# Side-chain replacements in a minibinder against a bacterial PIN domain protein

The target was a bacterial PIN domain-containing protein.

Target sequence: MLDTSTLVSAALRPDSIPYQALHAALRYCEVCASQETLAELKKVMGRAKFRAYLSDELRREFVAMVEGHVRLYPVRDEECFADHPACRDPKDNQFLALAYAAEADAVVSSDEDLLVLDPWGEVRILGSAAFLEALQQR

Starting binder sequence: SISKLIKKIRKLVKTDPKKAEKLIKKAFRMQLKALKRVKKSGGKESVREEKRRLTDYYIWLLDVLREIQAANQ

A model of the two together, with the target as the first chain:
């Protein structure tokens, strides 16, 4: 699972570490999403500040690529936080709840509020570079 | 093959960008349809290998679309 900022960074900067992490995740992993995480991606990608860097068509096709690859999971956040710490930012709890619902192996994020929680039960929370390194060791 | 189509689109970026835009839309539709079929087929190794190829071509198409965008600026 990749958080929204990692996906946006991949779209904005070809050949960057987040871009490479997304490519590898789509190629070798099952990438999970929820309706909420996809809605956030669409909202953030539509922000005016990105229009100078990304055409409307590029934004649409990037989102279509992500949607076409992901497996959707319904999210049940309340149960996972009985036994696992929640993120300080309530918006980021959706990524943890998704990882729990999907039984994900990893969350890829550069967000320090998420990264500090690693390891979150059986879930690793990794930056893009650490994720790429972990895939290579498999 | 899709790889021949992508190479054709890339050559057109500078010489006929309107044709490149038309063809790349077709290429994206082809890749999205193929990806949906592969997702329905399940987890055999041959299916996973086909998915990896479709992912690579989709990424390549996005790179070519960036080239078209740059040429129009």
């Amino acid at each position: 699972m990749l958080d929204t900022s990692t996906l946006v960074s991949a779209a904005l900067r070809p050949d960057s570490i987040p871009y490479q992490a997304l490519h590898a995740a789509l190629r070798y992993c099952e990438v999970c999403a929820s309706q909420e995480t996809l809605a956030e991606l669409k909202k953030v990608m539509g922000r005016a500040k990105f229009r100078a860097y990304l055409s409307d068509e590029l934004r649409r096709e990037f989102v279509a690529m992500v949607e076409g690859h992901v497996r959707l999971y319904p999210v049940r956040d309340e149960e996972c936080f009985a036994d696992h710490p929640a993120c300080r930012d309530p918006k980021d709890n959706q990524f943890l709840a998704l990882a729990y619902a999907a039984e994900a192996d990893a969350v890829v994020s550069s967000d320090e509020d998420l990264l500090v929680l690693d390891p979150w039960g059986e879930v690793r929370i990794l930056g893009s570079a650490a994720f790429l390194e972990a895939l290579q060791q498999r | 093959s899709i790889s021949k189509l992508i190479k054709k689109i890339r050559k057109l970026v500078k010489t006929d960008p309107k044709k490149a835009e038309k063809l790349i839309k077709k290429a994206f539709r082809m890749q999205l349809k193929a990806l949906k079929r592969v997702k329905k087929s399940g987890g055999k190794e041959s299916v996973r290998e086909e998915k990896r190829r479709l992912t690579d071509y989709y990424i390549w198409l996005l790179d070519v679309l960036r080239e078209i965008q740059a040429a129009n600026q």

All structures and binding outcomes described here were computed, not measured.

## 1. Arg52 to Lys and Gln69 to Ala

In binder helix 3, Arg52 lay against target Arg27 and Tyr28, while Gln69 grazed target Ser55 and Leu58. Predicted affinity after their replacement with Lys and Ala turned out far lower than for the starting design, which remained the current lead. The mutant could not be placed reliably on the target, so no contacts explained the loss.

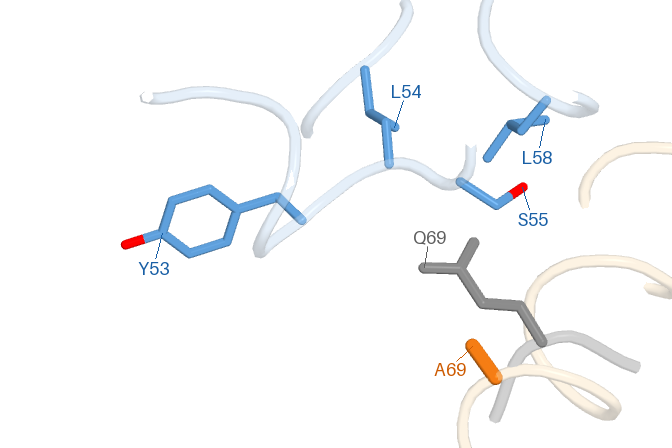
Gln69 to Ala, overlaid on the starting pose near target Ser55 and Leu58, with the old side chain gray, the new one orange and target residues blue. The close-ups each come from a single predicted structure, whose polar contacts are dashed; the description keeps to bonds found in a majority of the models.

## 2. Leu35 to Phe and Arg66 to Lys

Leu35, in binder helix 2, touched target Gly68 and His69. Arg66, in helix 3, hydrogen-bonded to the target's Ala11 backbone and rested on Pro14 and Leu58. Set against the current lead, this mutant was a far weaker predicted binder. Its binding position was uncertain. Crowding by Phe or the shorter reach of Lys could have been responsible.

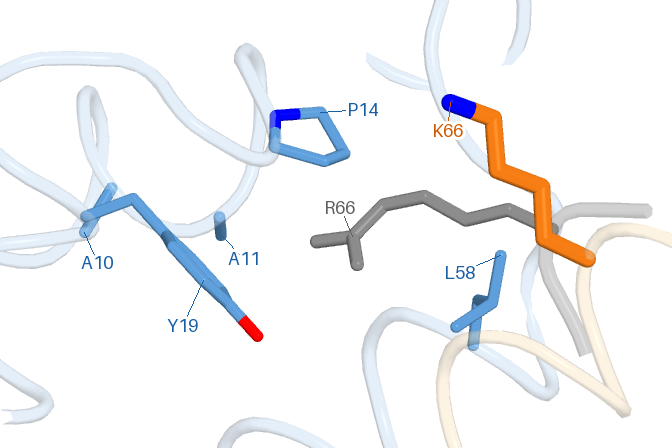
Arg66 to Lys near target Ala11, Pro14 and Leu58.

## 3. Leu32 to Lys and Ile59 to Phe

Leu32, in binder helix 2, only brushed target Ala64 and Gly68. Ile59, in helix 3, sat against target Tyr19, His23 and Met65. The computed comparison with the current lead came out far better, and both replacements were carried forward.

Lys32 formed a salt bridge with target Glu61. Phe59 kept the old contacts and also reached target Leu22 and Leu26, suggesting that its ring filled a hydrophobic patch more completely. Either replacement, or both, could have supplied the gain.

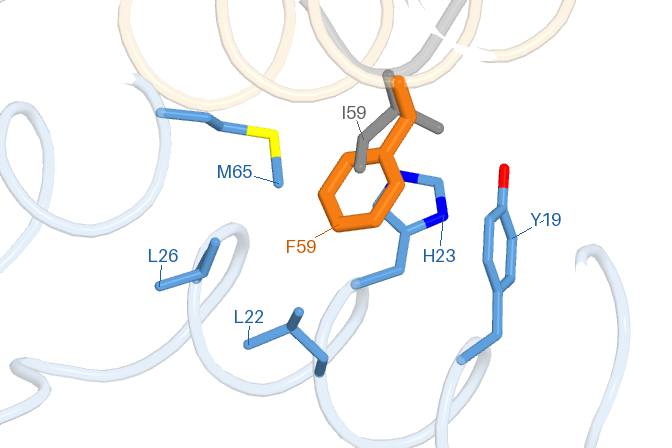
Ile59 to Phe among target Tyr19, Leu22, His23, Leu26 and Met65.

## 4. Thr55 to Leu and Leu62 to Ile

In binder helix 3, Thr55 hydrogen-bonded to target His69 and touched Leu26 and Arg27. Binder Leu62 met target Glu61, Phe62 and Met65. On this prediction, the replacements made binding weaker than in the current lead.

Leu55 reached target His23 and Met65 but lacked the hydroxyl for the His69 bond, and Ile62 lost target Phe62. Binder Lys51 also lost its hydrogen bonds to the target backbone at Leu26 and Cys29. The added packing apparently did not repay these losses.

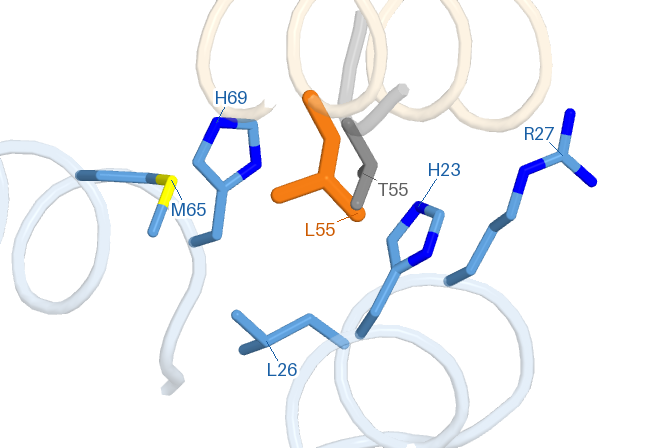
Thr55 to Leu near target His23, Leu26, Arg27, Met65 and His69.

## 5. Glu21 to Tyr and Leu62 to Ile

Glu21, in binder helix 2, sat near the like-charged target Glu57, while Leu62 rested on target Glu61, Phe62 and Met65. Predicted affinity following the replacements was about unchanged, and the current lead was kept.

Tyr21 hydrogen-bonded to target Glu57, and this time Ile62 retained the leucine's contacts. This hinted that Thr55 to Leu had caused the previous loss, although Tyr21 might have offset a cost of Ile62.

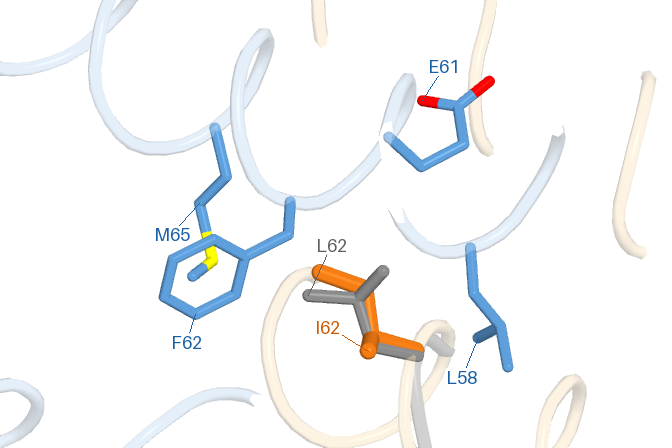
Leu62 to Ile beside target Leu58, Glu61, Phe62 and Met65.

## 6. Thr55 to Ser and Phe59 to Val

Binder Thr55 and Phe59, a helical turn apart, both touched target Leu26, with Thr55 also bonded to target His69. Set against the current lead, the mutant with smaller residues here was predicted to bind far more weakly.

Ser55 kept only the Leu26 contact, and Val59 no longer reached target Leu22, Leu26 or Met65. Together they probably left the hydrophobic patch underfilled.

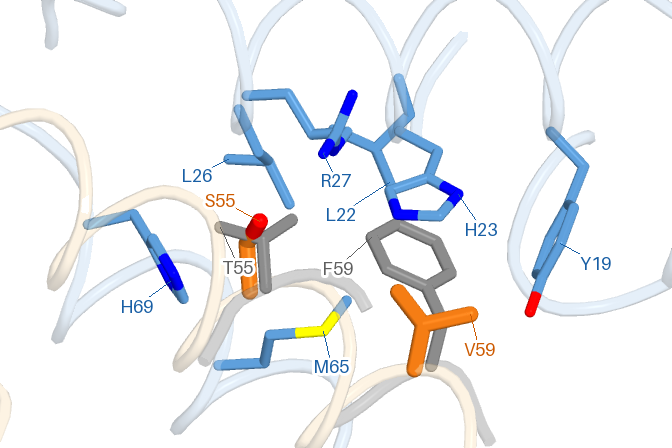
Thr55 to Ser and Phe59 to Val facing target Tyr19, Leu22, Leu26, Met65 and His69.

## 7. Arg52 to Asp and Phe59 to Ile

Binder Arg52 lay against target Tyr28 and the like-charged Arg27, while Phe59 covered the patch around target Leu22 and Leu26. In the computed comparison, the mutant fared far worse than the current lead.

Asp52 touched target Arg27 without forming a salt bridge and lost Tyr28. Ile59 gave up both target leucines. This fitted a need for the aromatic ring, though Asp52 may have contributed.

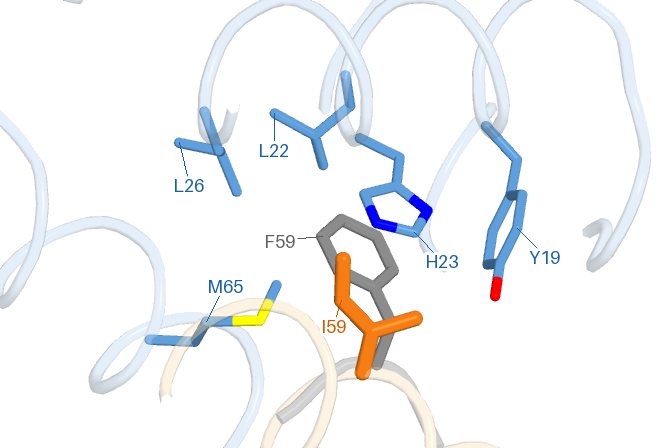
Phe59 to Ile among target Tyr19, Leu22, His23, Leu26 and Met65.

## 8. Phe28 to Trp and Lys39 to Ile

In binder helix 2, Phe28 leaned on target Glu61 and Lys39 hydrogen-bonded to the backbone of target Val70. On this prediction, the replacements weakened binding relative to the current lead.

Trp28 extended to target Glu57, and Ile39 touched target His69 but could not make the backbone bond. Trading a polar anchor for more packing may have been unfavorable.

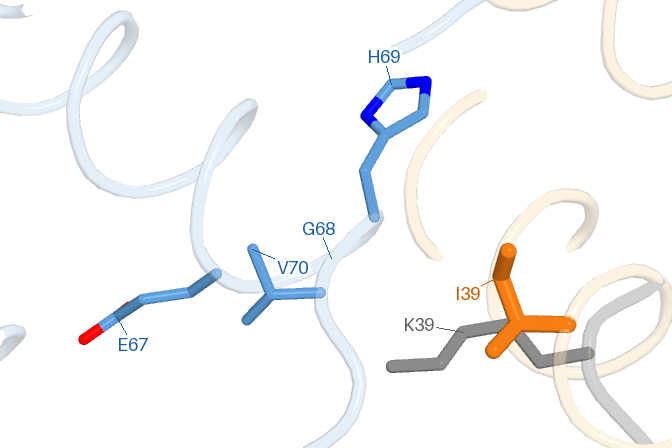
Lys39 to Ile near target Gly68, His69 and Val70.

## 9. Tyr58 to Phe and Gln69 to Arg

In binder helix 3, Tyr58 hydrogen-bonded to target Glu61 and touched Met65. Binder Gln69 bonded to target Ser55 and Glu57. Predicted affinity after the replacements turned out far lower than the current lead's.

Phe58 lay against target Glu61, Phe62 and Met65 without a hydrogen bond, and Arg69 bonded only to target Ser55. Binder Lys51 also lost its hold on the target backbone. The polar losses may have added up, but none was tested alone.

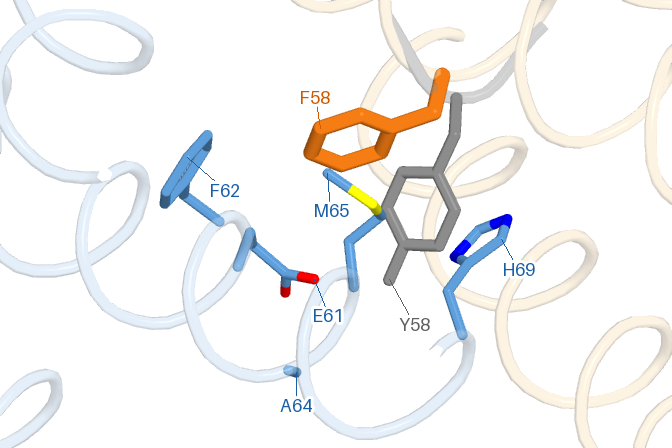
Tyr58 to Phe beside target Glu61, Phe62 and Met65.

## 10. Leu35 to Ile and Leu65 to Phe

Binder Leu35 touched target His69, and Leu65, in helix 3, met target Glu57 and Leu58. Set against the current lead, this mutant was a weaker predicted binder.

Both new residues kept those partners, and Ile35 added target Gly68. Binder Tyr58 lost its bond to target Glu61, perhaps reflecting a shifted fit, but the contacts did not clearly explain the decline.

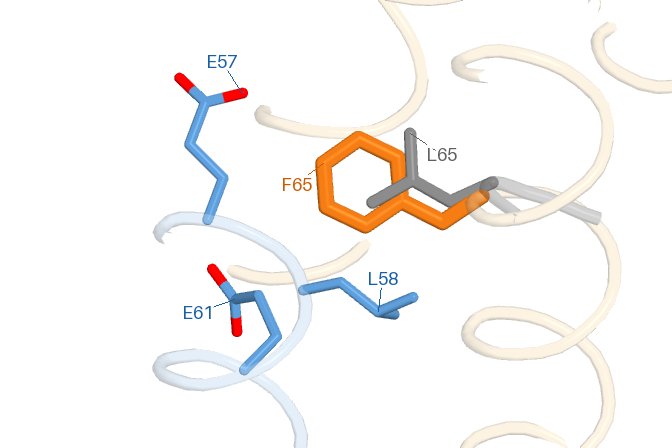
Leu65 to Phe near target Glu57, Leu58 and Glu61.

## 11. Leu35 to Lys and Leu62 to Val

Binder Leu35 rested on target His69, and Leu62 on target Glu61, Phe62 and Met65. The computed comparison put their Lys and Val mutant far behind the current lead.

Lys35 hydrogen-bonded to target His69, but Val62 only skimmed target Leu58 and Met65. Binder Lys39 and Lys51 lost their bonds to the target backbone. Valine was probably too short for its site, although Lys35 could have shared the blame.

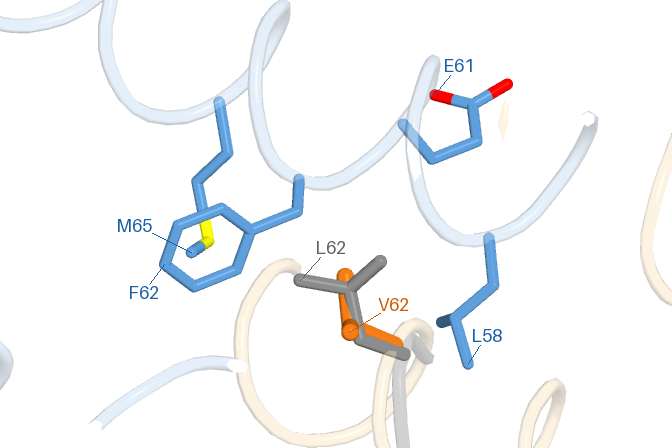
Leu62 to Val facing target Leu58, Glu61, Phe62 and Met65.

## 12. Glu21 to Arg and Asp56 to Pro

Binder Glu21 faced target Glu57. Asp56, in helix 3, formed a hydrogen bond with target His23 and a salt bridge with target Arg27. On this prediction, the replacements made binding far weaker than in the current lead.

Arg21 gained a salt bridge to target Glu57, but Pro56 lost both polar interactions, and binder Lys39 and Lys51 changed partners on the target backbone. Proline lacks a backbone amide hydrogen and may also have distorted the main binding helix.

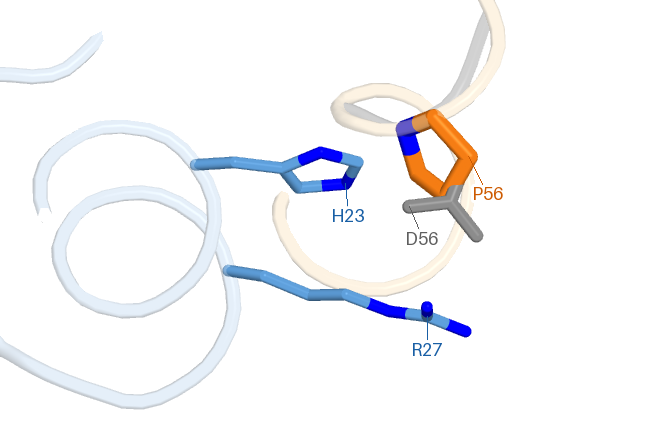
Asp56 to Pro beside target His23 and Arg27.

## 13. Arg52 to Glu and Leu62 to Phe

Binder Arg52 touched target Arg27 and Tyr28, and Leu62 touched target Glu61, Phe62 and Met65. Predicted affinity following the replacements was far lower than the current lead's.

Glu52 formed a salt bridge with target Arg27. The binder's new Phe62 met target Leu54, Leu58 and Phe62 but left Glu61 and Met65, and binder Phe59 also lost target Met65. The bulkier ring may have disturbed the neighboring packing.

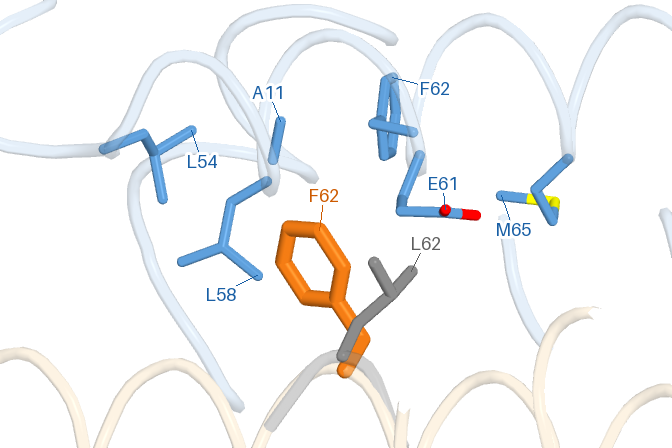
Leu62 to Phe among target Leu54, Leu58, Phe62 and Met65.

## 14. Arg52 to Glu and Gln69 to Leu

Binder Arg52 lay by target Arg27 and Tyr28, while Gln69 hydrogen-bonded to target Ser55 and Glu57. Set against the current lead, this mutant was a roughly equivalent predicted binder and was not adopted.

Glu52 again paired with target Arg27, while Leu69 made only glancing contacts. A gain and a loss may have cancelled, or both may have mattered little. This pointed to Leu62 to Phe as the likelier problem in the previous mutant.

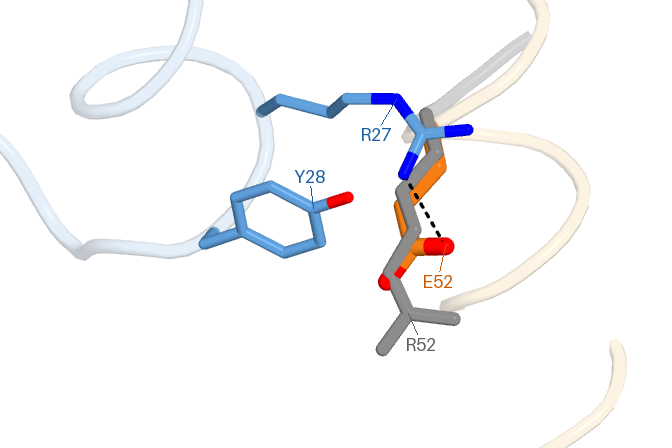
Arg52 to Glu beside target Arg27 and Tyr28.

## 15. Lys25 to Arg and Tyr57 to Asn

Lys25, in binder helix 2, touched target Glu57, whereas Tyr57, in helix 3, had no consistent partner on the target. The computed comparison favored the mutant over the current lead, and both replacements were carried forward.

Arg25 kept the contact and added a salt bridge to target Glu57, while Asn57 still lacked a partner. Pairing between the guanidinium and carboxylate groups was a plausible source of the gain, but an indirect effect of Asn57 could not be excluded.

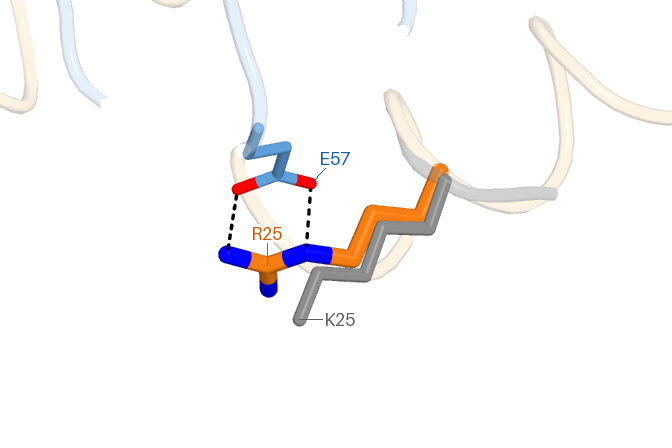
Lys25 to Arg beside target Glu57.

## 16. Phe28 to Leu and Ser41 to Ala

Binder Phe28 leaned on target Glu61, and Ser41, in a binder loop, made no lasting target contact. On this prediction, the replacements left binding about the same, and the current lead was kept.

Leu28 still touched target Glu61, suggesting that this position did not require a ring. Binder Tyr58 lost its hydrogen bond to the same glutamate without evident cost.

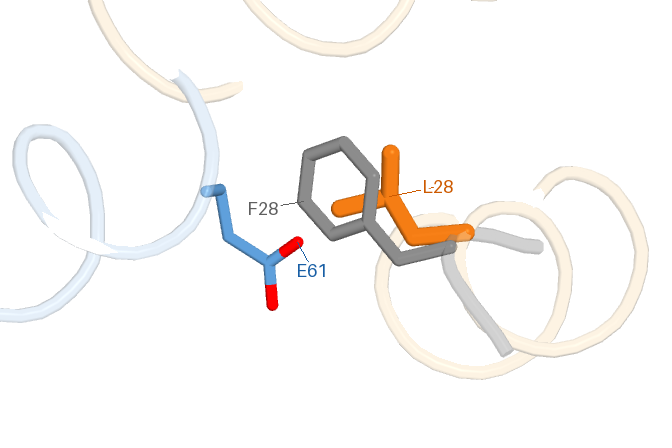
Phe28 to Leu beside target Glu61.

## The resulting design and what the predictions favored

The best design was mutant 15, predicted to bind far better than the start, with a confidently modelled interface. It carried Lys25 to Arg, Leu32 to Lys, Tyr57 to Asn and Ile59 to Phe.

Final binder sequence: SISKLIKKIRKLVKTDPKKAEKLIRKAFRMQKKALKRVKKSGGKESVREEKRRLTDNYFWLLDVLREIQAANQ

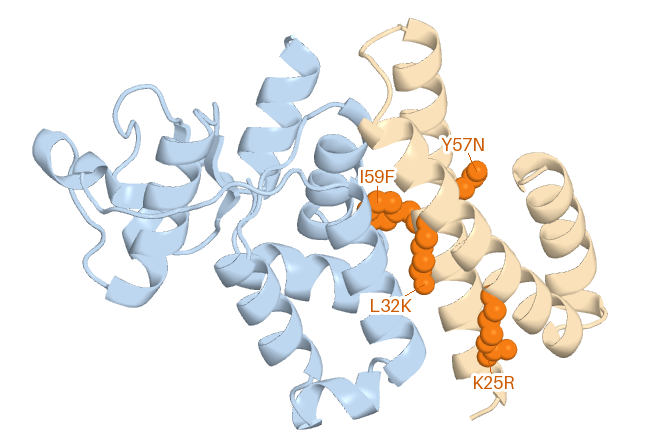
The final complex, with the target pale blue, the binder pale orange and side chains that differ from the start as orange spheres.

Because replacements came in pairs, preferences at single positions were inferred. The predictions favored a closely fitted hydrophobic center on binder helix 3: Phe at 59 to reach target Leu22 and Leu26, and Leu, or possibly Ile, at 62 against target Met65.

Around this center, they favored keeping polar partners: binder Thr55 for target His69, Asp56 for target His23 and Arg27, and Lys39, Lys51 and Arg66 for the target backbone. On helix 2, positively charged Arg25 and Lys32 suited target Glu57 and Glu61. Binder Leu35, Tyr58 and Leu65 appeared safest left alone.

The predictions disfavored mutants with smaller residues at 59, Val or Phe at 62, or Pro at 56. A new salt bridge did not rescue mutants that also disrupted this central stretch of helix 3.